# Mutating a minibinder against an Acidaminobacter cyclophilin-like protein

The target is a cyclophilin-like domain-containing protein from Acidaminobacter sp.

Target sequence: MIITAGSYNFTVTLEKNSSAEALKQYLANEPVTLSLDDYAGMEKVGDLGTTLPRNDTQITTISGDVILYLGDQFSIYYGKNSWNFTMLGHIDDVEHLEEALGKGSIEVTLSLN

Starting binder: SEEEREKLREKAKEHMDEQLAYFKKFLENNGSEKIKKLYLKRAKEFNDFYEEFFPDLAEDFRKSIAELLSQ

This is the structural model for those sequences.
């Protein structure tokens, strides 16, 4: 999966669970653009636009973690938070992630390619 | 053991303090009402999780959240 933020593209290795499979189905016909808001300098979070199956477990996030919260909130983490989350996948190379995400609200595009 | 329980209590306190710091930073940055509601739901889940094992910490957490909201 690819996350596009402005001129940056990030390859995501998706988790092997029903939540990640449903995400692939959601993206199957066309890319999806999301509006994400900054929360406290650790994540960009917003409505996915659909509800996916939940596979919640206790997770302490690291930079690059791609998280589903409550089945319908999509998050890209660039900081640490610990709670009951669904892991969707992880960004392979986080080197420019914070630069790409910037401050405040951002639009990102999710695609399979 | 009582030693293991005390270590878990210290970790829970650290976890709650981190969440309070995040929420305070969010409020100071004039965060959106939508994300505020999402965080308050997450904060309630934290509180309810710890209420059974460390009810005094959970009470302190609730008071701290209420104080931040009154600002």

Every structure here, and every rise or fall in binding, is computed rather than measured.

## Candidate 1: E45G

Binder Glu45, on helix 2, hydrogen-bonds to target Tyr69 and Trp83 and rests against the latter. The predicted change in binding is a decrease. No reliable pose emerges; glycine probably forfeits those contacts and loosens the helix.

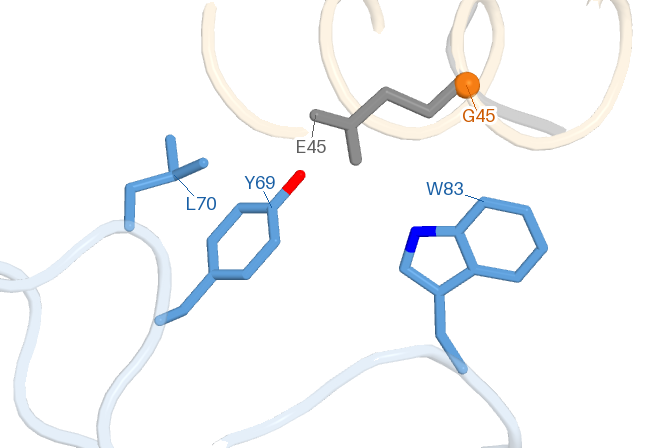
E45G overlaid on the parent's pose near target Tyr69, Leu70 and Trp83, with the old side chain gray, the new orange and target residues blue. The close-ups each come from a single predicted structure, whose polar contacts are dashed; the text goes by what most predictions agree on, which may be fewer bonds.

## Candidate 2: F49N

Binder Phe49 lies against target Trp83. Compared with the parent, the variant's modelled hold is looser. Its placement is uncertain, and small, polar asparagine likely covers the indole poorly.

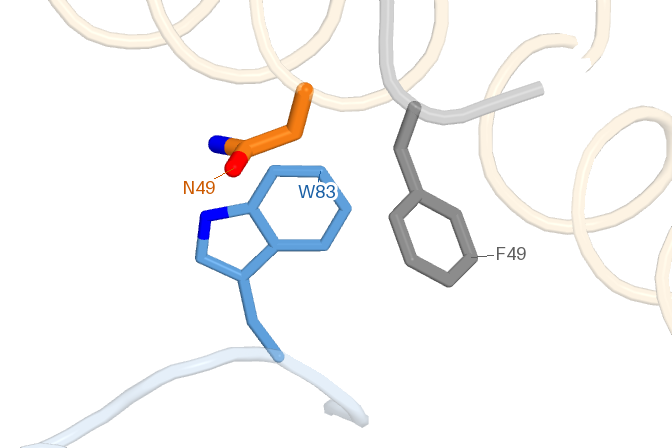
F49N beside target Trp83.

## Candidate 3: I35K

Binder Ile35, on helix 2, touches target Asp37 and Tyr39. I35K is predicted to impair binding severely. The complex is unresolved, but this site seems to prefer hydrocarbon to charge, despite the nearby aspartate.

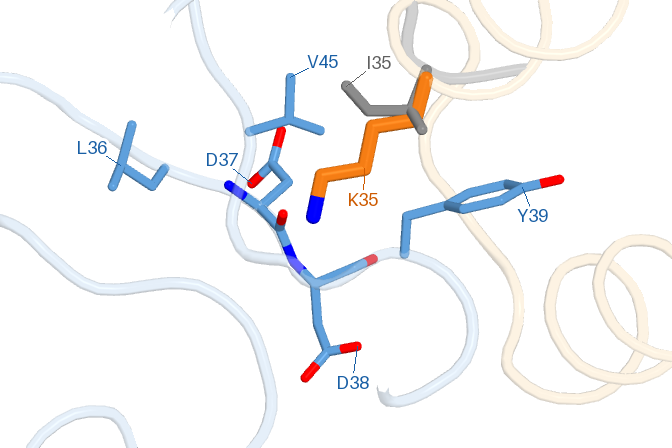
I35K overlaid on the parent's pose near target Asp37, Tyr39 and Val45.

## Candidate 4: Q19I and K25L

On binder helix 1, Gln19 hydrogen-bonds to target Asn81, and Lys25 contacts target Ala40. The variant loses much of its predicted affinity. It has no dependable pose. Isoleucine cannot make glutamine's hydrogen bond, though either mutation could be responsible.

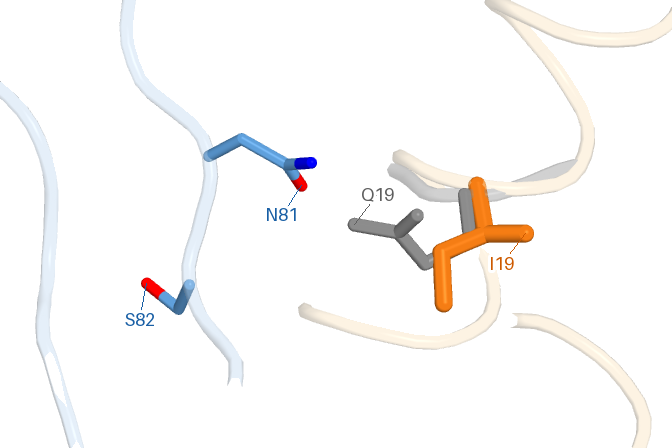
Q19I overlaid on the parent's pose near target Asn81 and Ser82.

## Candidate 5: Q19M and Y39V

Binder Gln19 bonds to target Asn81, while binder Tyr39 meets the target's own Tyr39. For predicted binding, the pair is harmful. The docking is uncertain; removing both an amide and an aromatic ring plausibly weakens each helix's grip.

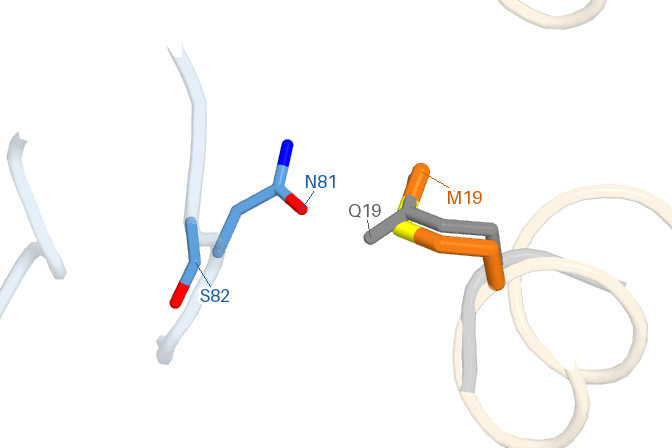
Q19M overlaid on the parent's pose near target Asn81 and Ser82.

## Candidate 6: I35E and F46L

Binder Ile35 touches target Asp37 and Tyr39, and binder Phe46 touches target Trp83. In the model, these mutations make the binder bind worse. No trustworthy pose results. Glutamate may repel Asp37, and leucine may cover Trp83 less fully.

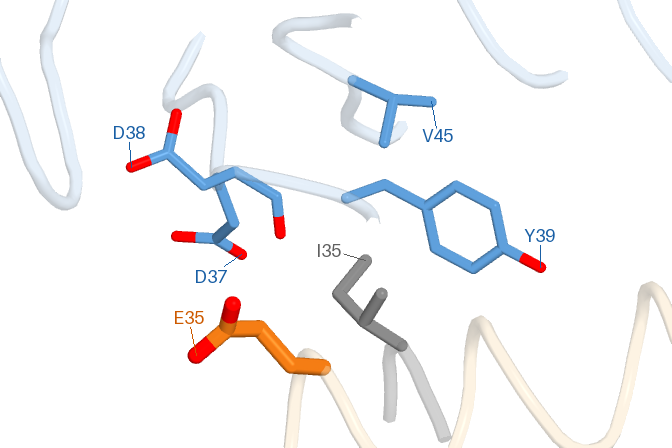
I35E near target Asp37, Asp38, Tyr39 and Val45.

## Candidate 7: I35V and F46V

The same binder residues, facing target Asp37, Tyr39 and Trp83, both become valine. The computed effect is a decrease in binding. The pose is unsettled; valine is shorter and suits helices poorly, which could matter at either site.

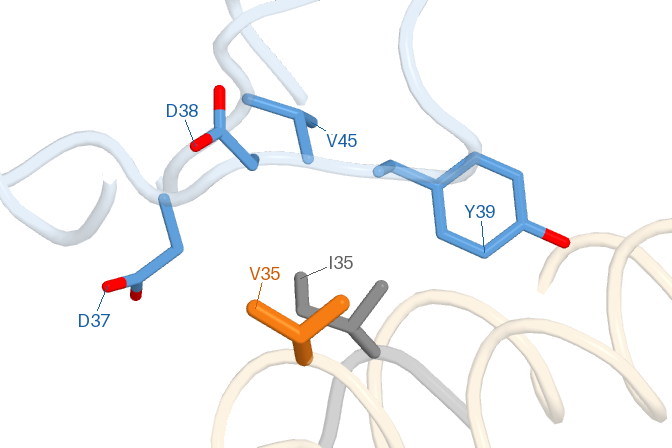
I35V near target Asp37, Asp38, Tyr39 and Val45.

## Candidate 8: K34R and F49M

Binder Lys34 only grazes target Asp47, while binder Phe49 leans on target Trp83. The predicted hold is far looser than the parent's. No clear pose appears. As with F49N, losing the ring is a plausible cause.

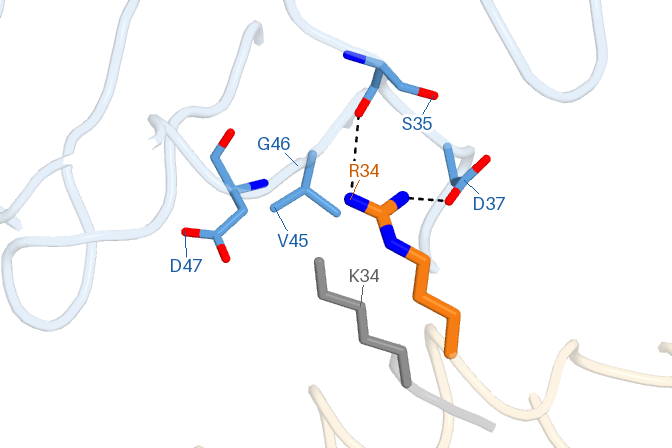
K34R near target Asp37, Val45, Gly46 and Asp47.

## Candidate 9: K34R and I35L

Binder Lys34 skims target Asp47, and neighboring Ile35 contacts target Asp37 and Tyr39. The pair improves predicted binding and becomes the parent.

Arg34 hydrogen-bonds to target Gln73, Leu35 sits against target Asp37 and Val45, and binder Arg42 gains a bond to target Tyr69. Arginine's reach and leucine's helix-friendly shape may both help. The result also points toward F49M as the problem in candidate 8.

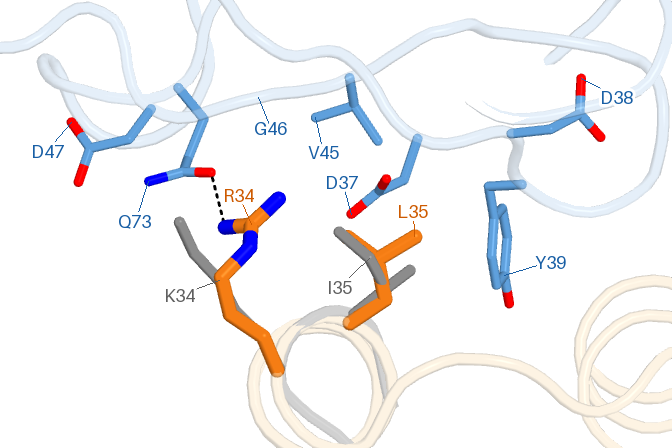
I35L and K34R near target Asp37, Tyr39, Val45 and Gln73.

## Candidate 10: K25E and R34I

In this parent, binder Lys25 touches target Ala40 and bonds to its backbone, while binder Arg34 bonds to target Gln73. The variant loses predicted affinity sharply. Its position is undetermined. Replacing these positive hydrogen-bond donors probably suits the acidic target poorly.

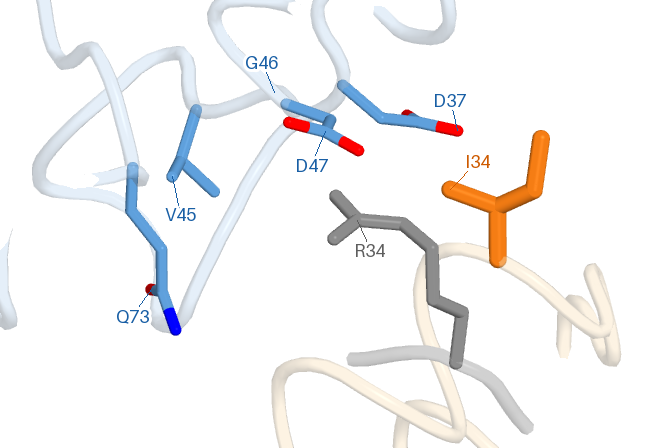
R34I near target Asp37, Asp47 and Gln73.

## Candidate 11: F23V and E45D

Binder Phe23 brushes target Tyr39, and binder Glu45 bonds to target Tyr69 and Trp83. The combination is detrimental to modelled binding.

Val23 makes no lasting target contact. Asp45 keeps those bonds and touches target Tyr69 and Leu70, but the binder shifts. Although new contacts form, binder His15, Gln19 and Tyr22 lose their bonds to target Ser82, Asn81 and Lys80, respectively. Dislodging helix 1 may explain the decline.

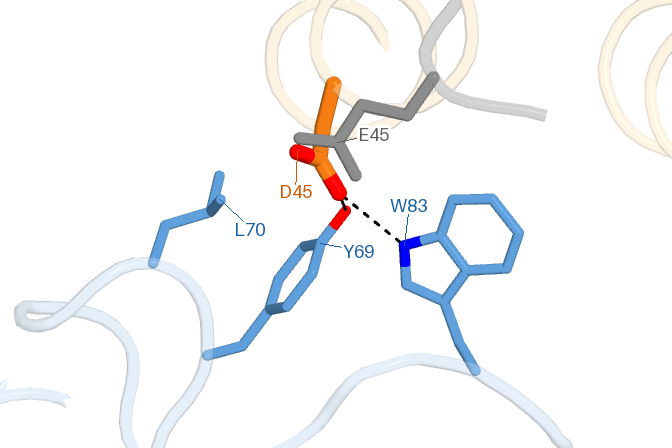
E45D near target Tyr69, Leu70 and Trp83.

## Candidate 12: R34H and L35P

Binder Arg34 bonds to target Gln73, and binder Leu35 contacts target Asp37 and Val45. These mutations are expected to make it bind worse.

His34 keeps the Gln73 bond, but Pro35 reaches only Asp37, and binder Arg42 loses its bond to target Tyr69. Proline may distort helix 2, although histidine's share is unknown.

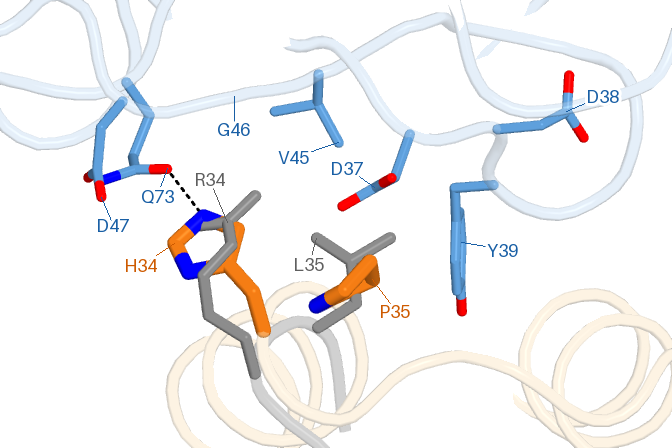
R34H and L35P near target Asp37, Val45 and Gln73.

## Candidate 13: Y22D and L38N

Binder Tyr22 nestles among target Tyr39, Ala40, Met42 and Asn81 and bonds to the Lys80 backbone. Binder Leu38 contacts target Tyr69 and Gln73. The predicted change is a large decrease in binding. No credible pose remains, probably because small polar groups replace substantial nonpolar surface on both helices.

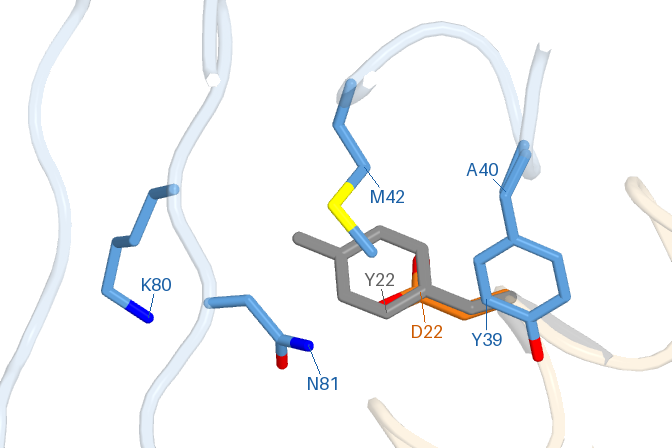
Y22D overlaid on the parent's pose near target Tyr39, Ala40, Met42 and Lys80.

## Candidate 14: E18M and Y22V

Binder Glu18 forms a salt bridge with target Lys80, beside binder Tyr22's niche around target Met42. Relative to the parent, the computed hold is looser.

Met18 only skims target Asn81, and Val22 retains just Ala40. The binder slides, gaining helix 2 contacts but losing helix 1 bonds to target Ser82, Asn81 and Ala40. The missing charge and ring likely helped anchor that helix.

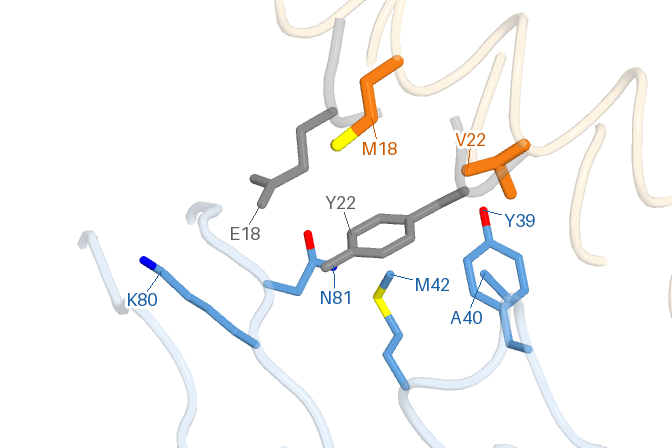
Y22V and E18M near target Ala40, Met42, Lys80 and Asn81.

## Candidate 15: Y22P and F46L

Binder Tyr22 fills that same niche, and binder Phe46 rests on target Trp83. The pair greatly impairs predicted binding. The model settles on no pose; both rings are gone, and proline probably disrupts helix 1.

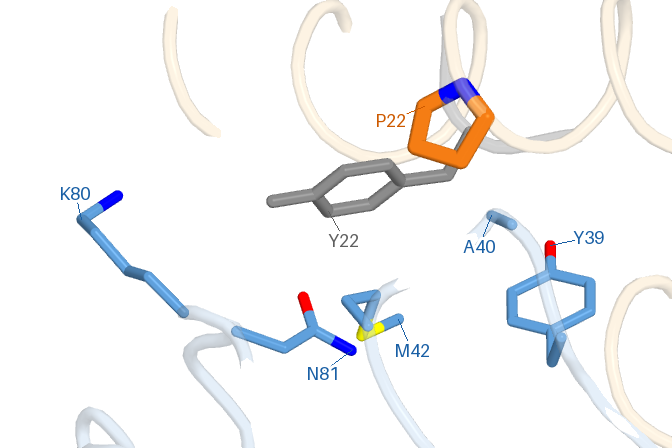
Y22P overlaid on the parent's pose near target Tyr39, Ala40, Met42 and Lys80.

## Candidate 16: Y39F and K41I

Binder Tyr39 contacts target Tyr39 and Val45 and hydrogen-bonds to target Glu43. Binder Lys41 lies against target Leu70. The variant gains greatly in predicted affinity and becomes the parent.

Phe39 keeps the ring contact with target Tyr39, while Ile41 lightly touches target Tyr69 and Leu70. Binder Leu35 now meets target Tyr39, and binder Glu45 settles against target Tyr69, but binder Lys25 and Arg42 lose hydrogen bonds. These contacts do not explain so large a gain. Burying fewer polar groups may help, but neither mutation is tested alone.

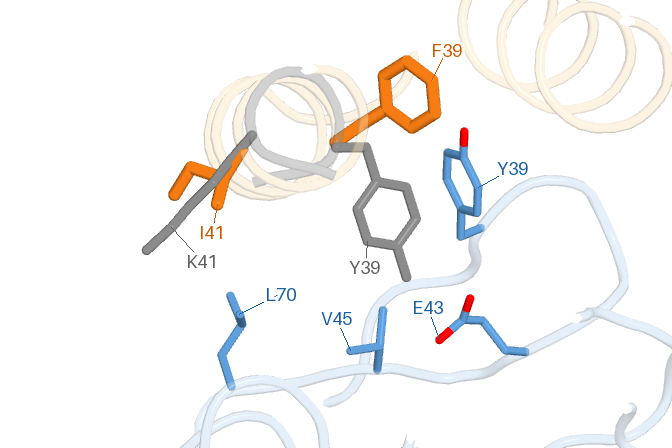
Y39F and K41I near target Tyr39, Glu43, Val45 and Leu70.

## Candidate 17: R42F

Binder Arg42 forms a salt bridge with target Glu43 and lies against target Tyr69. For predicted binding, R42F is beneficial, and it is kept.

Phe42 contacts target Tyr69 and Trp83, and the backbone of binder Phe23 gains a bond to target Tyr39. Binder Glu45 loses its hold on Tyr69, and binder His15 leaves Trp83. A ring among aromatic neighbors apparently outweighs these losses and the salt bridge.

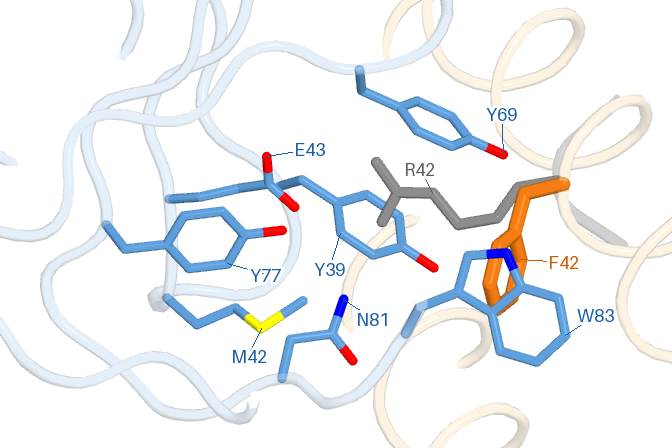
R42F near target Glu43, Tyr69 and Trp83.

## The final design

The best design carries K34R, I35L, Y39F, K41I and R42F. Its modelled interface is confident, and it is predicted to bind far better than the starting binder.

Final binder: SEEEREKLREKAKEHMDEQLAYFKKFLENNGSERLKKLFLIFAKEFNDFYEEFFPDLAEDFRKSIAELLSQ

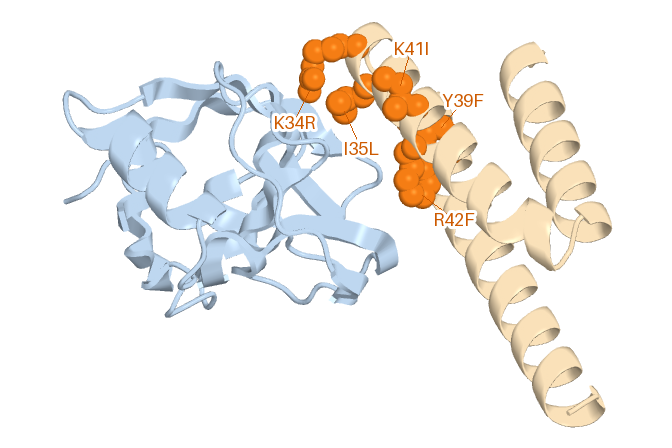
The final complex, with the target pale blue, the binder pale orange and mutated side chains as orange spheres.

## What this target wants

The predictions favor a nonpolar, largely aromatic face on binder helix 2. Phe42, Phe46 and Phe49 gather around target Trp83, Leu38 and Phe42 cover target Tyr69, and Leu35 and Phe39 meet target Tyr39. Single mutations support the rings at binder positions 42 and 49; the other preferences rest mostly on paired mutations, including that for Ile41.

On helix 1, they favor binder Tyr22, whose ring fits against target Tyr39, Ala40 and Met42 while it bonds to the Lys80 backbone. Polar side chains belong around this core: binder His15, Glu18 and Gln19 engage target Ser82, Lys80 and Asn81, respectively. On helix 2, binder Arg34 finishes with a salt bridge to target Asp37 and hydrogen bonds to target Gln73 and the Val45 backbone.

The predictions disfavor charge at binder position 35, shrinking the interface rings, stripping the polar anchors, and putting proline or glycine into the helices.